Reshaping a nanobody against a methyltransferase domain protein

The starting design is a 124-residue nanobody set against a methyltransferase small domain-containing protein from unclassified Theionarchaea. Every structure and outcome here is computed, and none has been checked by experiment.

Target: MLTIHTDPGVYGPEDDTFLLLEALRNEEFSGEGLEIGVGTGFIALNVCHHFKKVTGVDINPRAVELAVTNAHVNHIENVHFFESDLFSRVDGIFDVIICNPPYVPADENVVSVEDVAYHGGEDGRQVIDKFLVQFPQYLAPAGKVYLLQSSLSGIEKTVHTLKKMGFSSVIIARQKLFFEELVVFKIKEEE

Starting nanobody: QVQLQESGGGLVQAGGSLRLSCATSTHILSYSSMAWFRQAPGKEREFVAVLIRRGGITDYANSVKNRFTISRDNAKNTVYLQMNSLKPEDTAVYYCAAEVRSYDGGTYNYYLNWGQGTQVTVSS

Predicted structure:
Amino acid sequence: MLTIHTDPGVYGPEDDTFLLLEALRNEEFSGEGLEIGVGTGFIALNVCHHFKKVTGVDINPRAVELAVTNAHVNHIENVHFFESDLFSRVDGIFDVIICNPPYVPADENVVSVEDVAYHGGEDGRQVIDKFLVQFPQYLAPAGKVYLLQSSLSGIEKTVHTLKKMGFSSVIIARQKLFFEELVVFKIKEEE
Amino acid sequence: QVQLQESGGGLVQAGGSLRLSCATSTHILSYSSMAWFRQAPGKEREFVAVLIRRGGITDYANSVKNRFTISRDNAKNTVYLQMNSLKPEDTAVYYCAAEVRSYDGGTYNYYLNWGQGTQVTVSS
Repeated sequence: MLTIHTDPGVYGPEDDTFLLLEALRNEEFSGEGLEIGVGTGFIALNVCHHFKKVTGVDINPRAVELAVTNAHVNHIENVHFFESDLFSRVDGIFDVIICNPPYVPADENVVSVEDVAYHGGEDGRQVIDKFLVQFPQYLAPAGKVYLLQSSLSGIEKTVHTLKKMGFSSVIIARQKLFFEELVVFKIKEEE
Repeated sequence: QVQLQESGGGLVQAGGSLRLSCATSTHILSYSSMAWFRQAPGKEREFVAVLIRRGGITDYANSVKNRFTISRDNAKNTVYLQMNSLKPEDTAVYYCAAEVRSYDGGTYNYYLNWGQGTQVTVSS
């Protein structure tokens, strides 16, 4: 049983986090793992025993600090957490890549209609699309990607984009909420 | 229990603007999707806008698209509804709602926790 400290400035474990973890528990892993958007470390620390090492990154340095603290509190040493904007500071090849796209508009204090409209369509795909473009460079042969996504952020568009890139996708878990359905994709290179 | 308090309603001329506010408890904006609904006299309560807690995803009823904008300020624990180009048909009591979860021993159930509402009246 893990002890996970939380911080108001860091996205804590919620329904999306729990759905993702349950989906991952049904999978078999080995080798090198990467989590994009490590948050409190909840996912990485719960799955790291399957891997030689898990790398976790977050754009929020408070999240990285908290994840390091949580690893220490639980005596977990096969993890490496650092600040990165998606893959910008990531090196290497990973057998498993896990992403629950980061929560947030760039400025949560945005107060004008012009500013919201300028963010370029609130379809929820800005981070997902960047992730999809970048992840293939970091995926090992026969590697797998696990991506959490809301039904409101274009499930069909994700499937279509992945197919054009030569990747297959399967929904391996889902959960209906009041305003959305959450899905977990398992993604791998098409044979 | 989550406490939600709407403010900012009032009387406004057609074509005008109002901004509604919903004050929330400090932890709710990080963990719950937030929505606005409205109820005109003699009608059922209807969806207006939602801000999904993850990714900043928003969605709107067709009748308000491009005129209304939902947003939040986490530092102030407040959700907003900016209403522009108001029409007499927008006259209603506007309610803030938070998606909450309960566990009944076998299943999570999701429901809405409601504010008390604020009246918006758009004169022609």

Residues are numbered sequentially along each chain, with no antibody numbering scheme. The nanobody gathers Ser33, Ala35, Phe37, Phe47, Val50, Ile52 and Leu112 around the target's loop residue Phe179. Its Arg54 and Arg101 form salt bridges with the target's Asp16 and Asp15, respectively. Each mutant is compared with the parent sequence, meaning the best design so far.

The first mutant combines Leu29Met, Gly55Trp and Glu99Ile. Leu29 has no steady target contact, Gly55 grazes the target's Pro102 to Val104, and Glu99 lies against the target's Phe178 and hydrogen-bonds to its backbone. The predicted outcome is a decline in binding, and the parent stays. No reliable pose emerges. Isoleucine cannot make that side-chain hydrogen bond, though any of the three substitutions could be responsible.

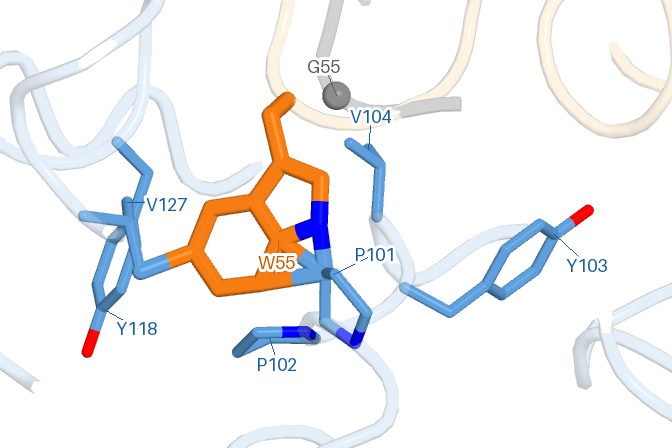
Gly55Trp near the target's Pro102, Tyr103 and Val104, with the old residue gray, the new one orange and the target blue. The close-ups each come from a single predicted structure, whose polar contacts are dashed; a bond that most other predictions lack is treated as absent in the text.

Arg53Phe replaces a CDR2 arginine that hydrogen-bonds to the target's Tyr11. The modelled interface is plausibly more stable, and this becomes the parent sequence. Phe53 finds no steady partner, but the pose shifts: the nanobody's Arg101 now reaches the target's Leu177 and Glu180, and Glu99 meets Phe179, while Tyr110 loses its hydrogen bond to Asp15. The benefit seems indirect.

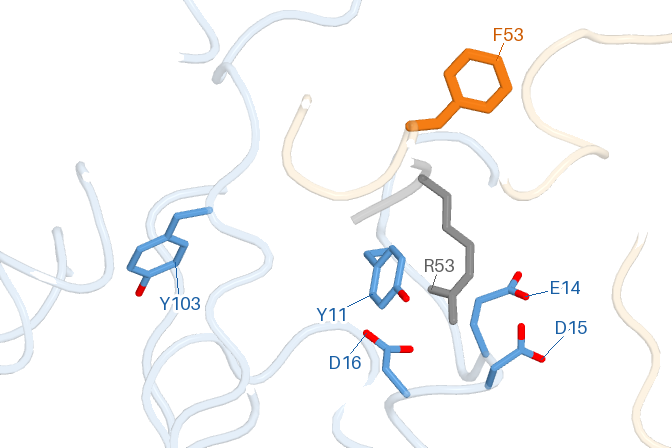
Arg53Phe beside the target's Tyr11, Glu14 and Asp15.

Arg101Tyr alters a CDR3 residue that touches the target's Leu177 and forms salt bridges with Asp15 and Glu180. Taken on its own, it is predicted to disfavor binding strongly and is dropped. The model cannot place the nanobody with confidence, perhaps because in this parent tyrosine offers nothing to make up for the lost charge pairing.

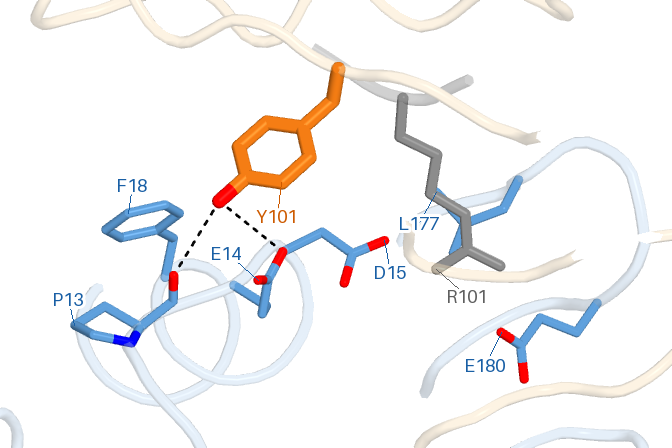
Arg101Tyr among the target's Asp15, Phe18, Leu177 and Glu180.

Next is Tyr108Ile. The tyrosine rests against the target's Asp15, Gln175 and Leu177 and hydrogen-bonds to the Asp15 backbone. The prediction is an improvement on the parent, so the substitution is kept. Isoleucine holds the same neighbors, and its backbone and the nanobody's Thr107 both hydrogen-bond to Gln175, although Glu99 lets go of Phe178. A smaller side chain may let CDR3 settle closer to that target strand.

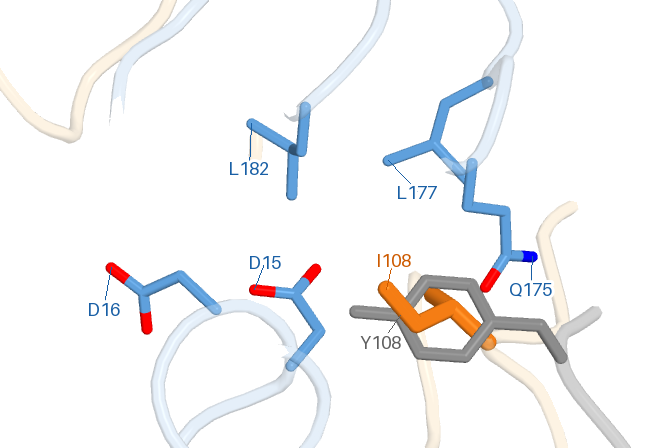
Tyr108Ile with the target's Asp15, Gln175 and Leu177.

Ser33Leu enlarges a CDR1 residue that only brushes the target's Phe179. The computed result is a steep decline, and the serine stays. No dependable pose is found, which suggests that leucine takes up room the target's ring needs.

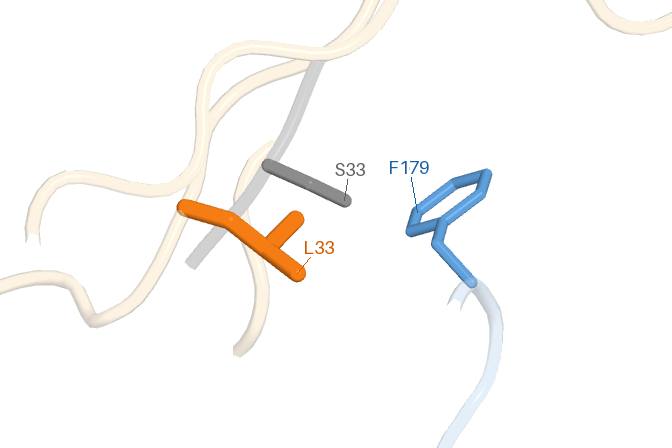
Ser33Leu next to the target's Phe179.

Ser32Tyr, Arg54Leu and Ile57Val come together. Ser32 skims the target's Asp15, and Ile57 leans on Leu152. Arg54 lies against the target's Tyr11 and Tyr103, pairs with Asp16, and hydrogen-bonds to Asn100 and the Pro101 backbone. The interface is predicted to be far less stable, and the set is discarded. The pose becomes uncertain. Losing the arginine's polar network is a likely cause, though it is not tested alone.

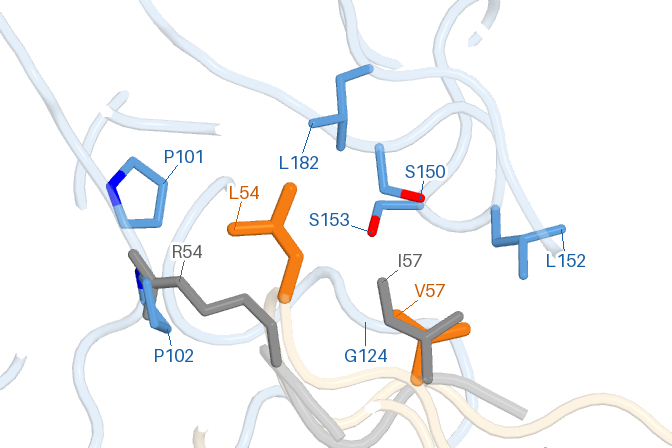
Arg54Leu and Ile57Val near the target's Pro101, Pro102 and Leu152.

Phe53Trp and Arg54Gly change that same arginine along with its neighbor, which has no steady contact. Together they appear in the model to disfavor binding heavily, and neither is kept. Again there is no trustworthy pose. Glycine removes the charge and loosens the loop, but the bulkier tryptophan may contribute too.

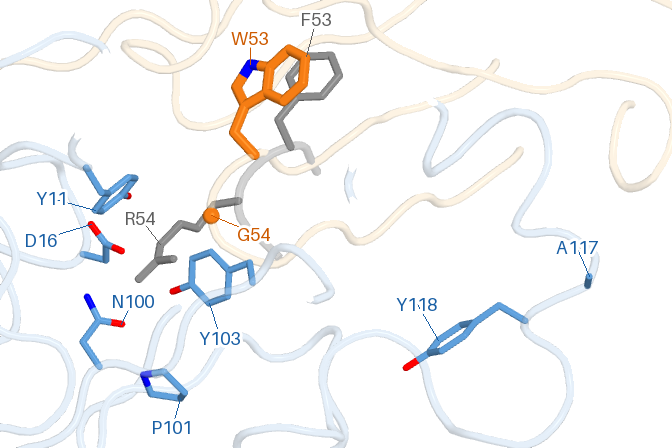
Phe53Trp and Arg54Gly by the target's Tyr11, Asp16, Asn100 and Tyr103.

Phe53Gln changes only the phenylalanine, which lacks a regular partner on the target. The prediction is a large regression from the parent, which stands. The mutant has no well-defined pose, and the contacts do not explain why this position matters so much.

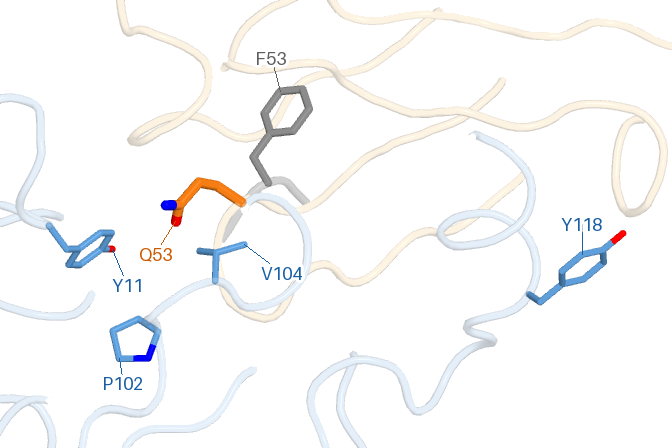
Phe53Gln near the target's Tyr11, Val104 and Tyr118.

Ile57Leu, Thr107Asn and Leu112Arg alter residues that, in turn, touch the target's Leu152, hydrogen-bond to Gln175, and rest on Phe178 and Phe179. Predicted binding falls sharply, so the parent is retained. No convincing complex forms in the model. One suspect among the three is the arginine, which brings a charge into a hydrophobic contact.

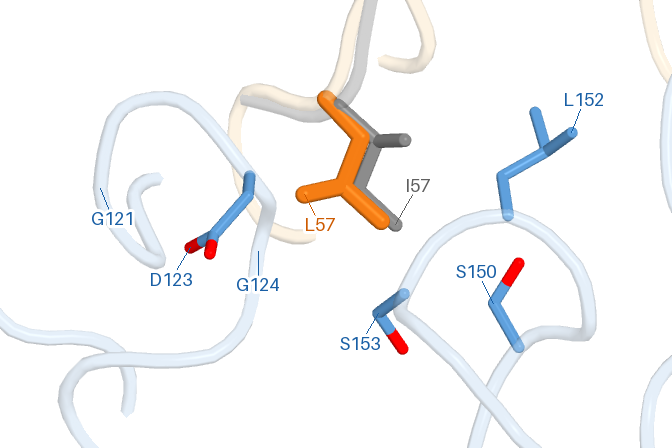
Ile57Leu, laid onto the parent's pose, near the target's Gly124, Ser150 and Leu152.

The next mutant carries Ser33Phe, Phe53Val and Leu112Tyr. Ser33 lightly touches the target's Phe179, Phe53 has no steady contact, and Leu112 lies against Phe178 and Phe179. The modelled interface is plausibly much less stable, and the mutant is set aside. Its pose is unresolved. Added rings could crowd Phe179, in line with Ser33Leu, though the substitutions cannot be separated.

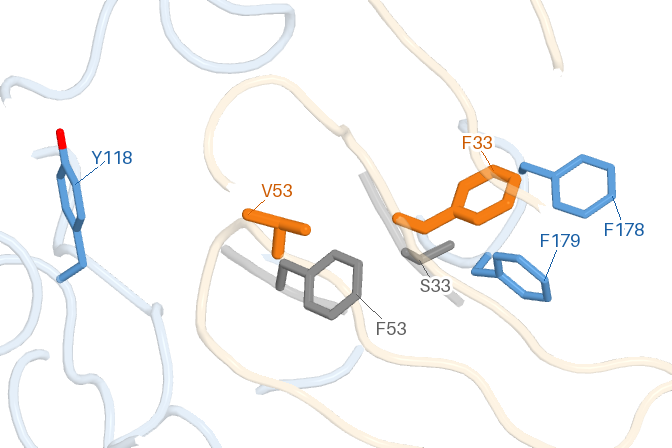
Ser33Phe and Phe53Val with the target's Tyr118, Phe178 and Phe179.

Thr58Ile swaps a CDR2 residue in glancing contact with the target's Glu122. By itself it appears binding-neutral in the prediction, and the parent stays. Isoleucine just reaches the target's Val116 and Gly120, and as the pose shifts, Arg54 loses its hydrogen bond to the target's Pro101. Position 58 seems too peripheral to add much.

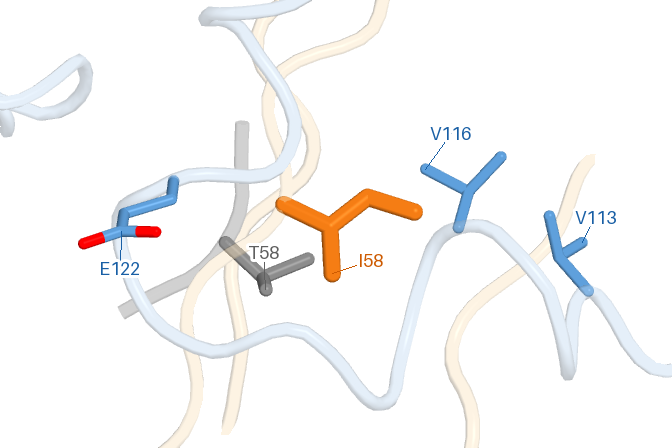
Thr58Ile near the target's Val113, Val116 and Glu122.

Ile52Ala, Phe53Leu and Gly56Asn all fall in CDR2. Ile52 contacts the target's Leu152 and Glu180, Phe53 has no steady partner, and Gly56 grazes His119 and Gly121. The computed outcome is a major regression, and nothing is carried forward. The nanobody is not reliably placed. Replacing a glycine may strain the loop, and position 53 has already proved sensitive, so the cause remains open.

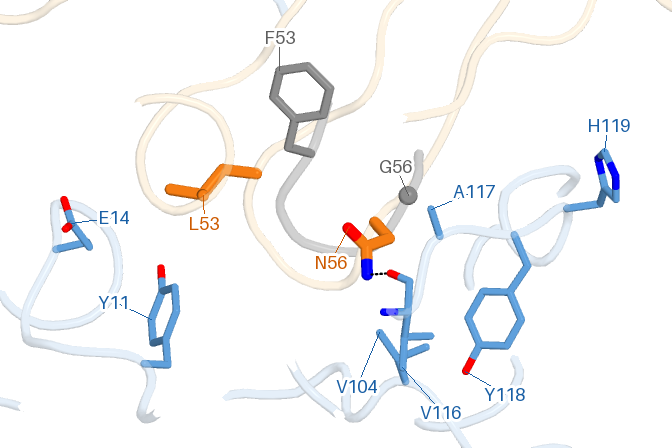
Phe53Leu and Gly56Asn near the target's Tyr11, Tyr118 and His119.

Ile52Phe, Tyr110Trp and Leu112Ile surround one target loop. Ile52 meets the target's Leu152 and Glu180, Tyr110 meets Leu177 and Phe178, and Leu112 meets Phe178 and Phe179. Binding is predicted to decline greatly, and the parent holds. Phe52 adds contact with Phe179, Ile112 gives it up, and Trp110 keeps its partners. In the shifted pose, Glu99 regains Phe178, while the nanobody's Arg54 and Asp59 lose their links to the target's Pro101 and Leu152. These trades do not readily account for so large a drop.

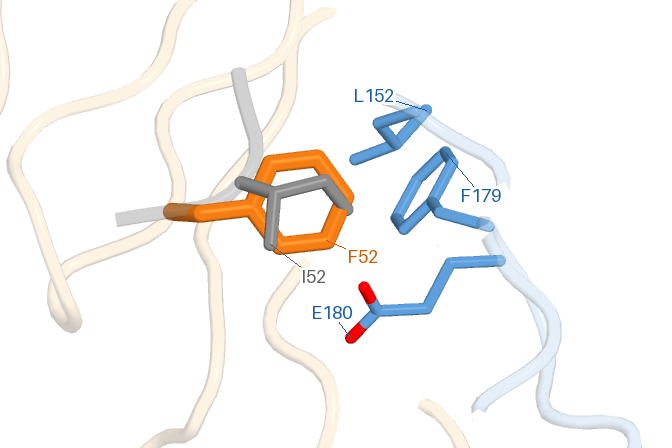
Ile52Phe against the target's Leu152, Phe179 and Glu180.

Ser32Tyr returns with Val50Ile and Leu112Phe. Ser32 brushes the target's Asp15, Val50 sits against Phe179, and Leu112 touches Phe178 and Phe179. The predicted interface is far less stable, so all three are dropped. No clear pose results. Each substitution adds bulk, and the extra size at 32 or 112 may be hard to accommodate.

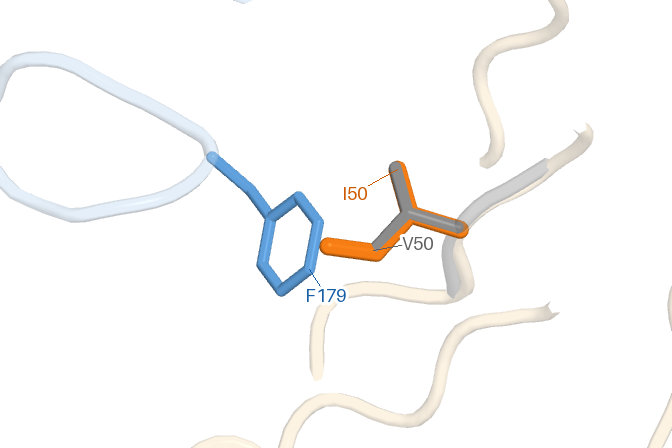
Val50Ile, laid onto the parent's pose, beside the target's Phe179.

Another mutant joins Val50Phe, Arg101Phe and Tyr111Lys. Val50 touches the target's Phe179, Arg101 lies along Asp15 and Leu177 and pairs with Glu180, and Tyr111 has no steady contact. As a group they are predicted to favor binding, and this is the new parent. Phe50 spans the target's Leu152 and Phe179, Phe101 settles against Glu14, Asp15 and Phe18, and Lys111 grazes Phe178. The pose shifts, restoring Glu99's hydrogen bond to the Phe178 backbone and breaking Thr107's to Gln175. Broader packing may outweigh the lost salt bridge. Since tyrosine at 101 fared badly, the ring's value may depend on its companions, on the changed parent or on lacking a hydroxyl.

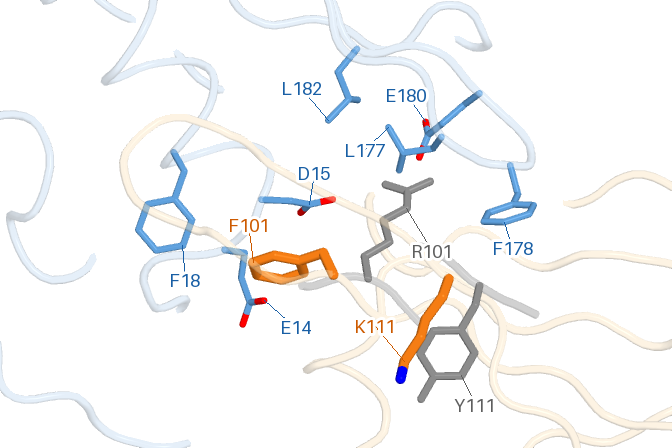
Arg101Phe and Tyr111Lys with the target's Glu14, Asp15, Phe18 and Phe178.

Tyr31Ile, Ser33Ala and Phe53Arg follow. Neither Tyr31 nor Phe53 has a steady contact, and Ser33 skims the target's Phe179. The prediction is an improvement on the parent, and all three are kept. Ile31 still has no partner, while Ala33 fits against Phe179. Arg53 hydrogen-bonds to the target's Tyr11 and now forms salt bridges with Glu14 and Asp15. The nanobody's Ser30 also bonds to Glu14, though Ser32 loses a hydrogen bond to Asp15 and Glu99 comes close to the like-charged Glu180. Removing Arg53 helped earlier, so its return may suit this acidic patch only now that Arg101 is gone. No single substitution can take the credit.

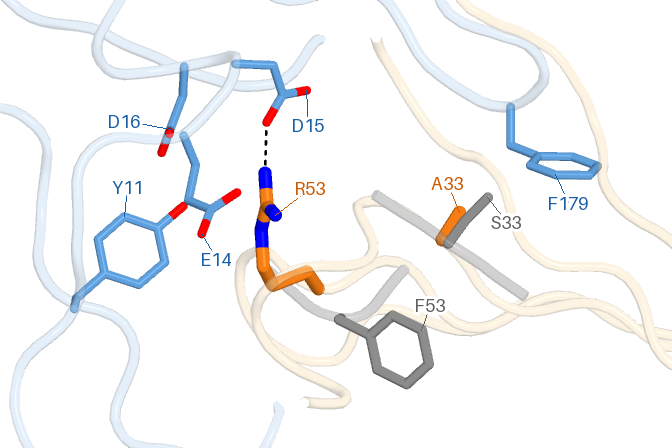
Phe53Arg and Ser33Ala with the target's Tyr11, Glu14, Asp15 and Phe179.

Ile52Ala, now alone, trims a side chain resting on the target's Leu152 and Glu180. Predicted binding is essentially unchanged, and the parent stays. Alanine keeps only faint contact with both, and Ser32 regains its hydrogen bond to Asp15. With the nanobody's Phe50 also covering Leu152, the isoleucine may be dispensable.

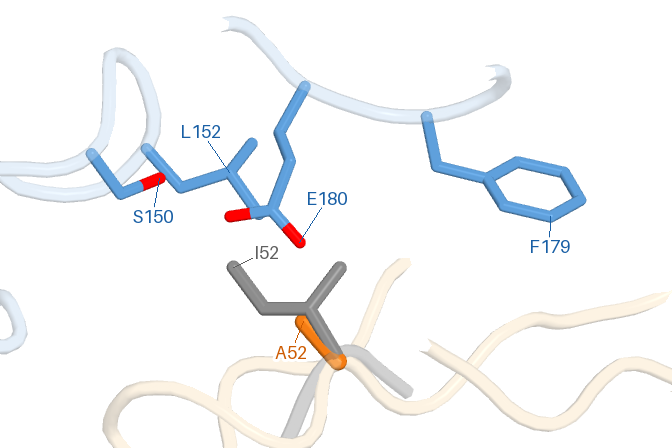
Ile52Ala near the target's Leu152, Phe179 and Glu180.

Ser32Val is paired with Ile52Ala. Ser32 lightly touches the target's Asp15, Leu177 and Glu180, and Ile52 still lies against Leu152 and Glu180. The modelled interface is plausibly more stable, and both are kept. Val32 and Ala52 only graze those same partners. Ser30 loses its bond to Glu14, and Glu99 no longer sits close to Glu180. Because Ile52Ala alone was neutral, the valine probably makes the difference, at least in this pairing, perhaps by indirectly easing that repulsion.

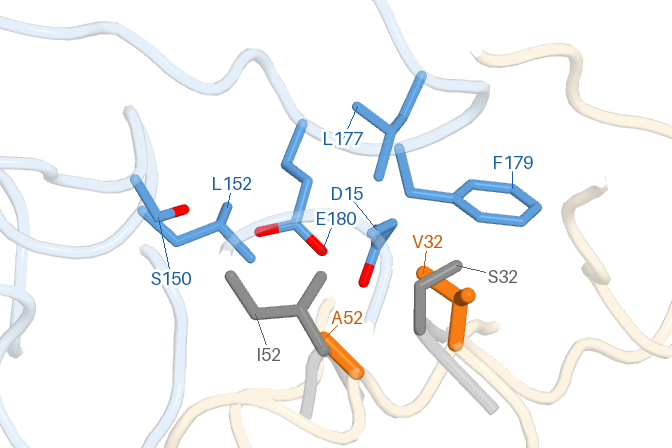
Ser32Val and Ile52Ala with the target's Asp15, Leu152, Leu177 and Glu180.

This last mutant is the best design overall, with a confident modelled interface and far better predicted binding than the start. It carries Tyr31Ile, Ser32Val, Ser33Ala, Val50Phe, Ile52Ala, Arg101Phe, Tyr108Ile and Tyr111Lys, with position 53 back to arginine.

Final nanobody: QVQLQESGGGLVQAGGSLRLSCATSTHILSIVAMAWFRQAPGKEREFVAFLARRGGITDYANSVKNRFTISRDNAKNTVYLQMNSLKPEDTAVYYCAAEVFSYDGGTINYKLNWGQGTQVTVSS

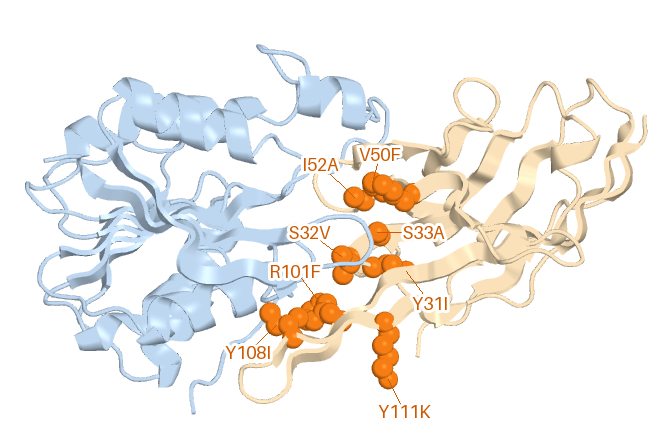
The final complex, with the target pale blue, the nanobody pale orange and side chains that differ from the start as orange spheres.

The predictions favor a hydrophobic pocket for the target's Phe179, with small alanines at nanobody positions 33 and 35 and aromatic walls at 37, 47 and 50. Phe50 and Ile57 cover the target's Leu152. The nanobody's Tyr110 and Leu112 lie against the target's Phe178, while Glu99 hydrogen-bonds to its backbone.

Around the target's Glu14 to Glu22, the predictions favor a mix of charge and packing. The nanobody's Arg53 pairs with Glu14 and Asp15, its Phe101 and Ile108 cover Asp15 and Phe18, and its Tyr103 and Tyr110 hydrogen-bond to Glu22 and Asp15, respectively. Arg54 ends up against the target's Tyr103.

The clearest things to avoid are leucine at nanobody position 33, glutamine at 53 and tyrosine at 101, each predicted to be very costly alone in the parent tested. Every mutant replacing Arg54 or Leu112, or putting tyrosine at 32, also fares badly, though always alongside other substitutions. At 53 and 101, the favored side chain appears to depend on the rest of the interface, so the two are best judged together.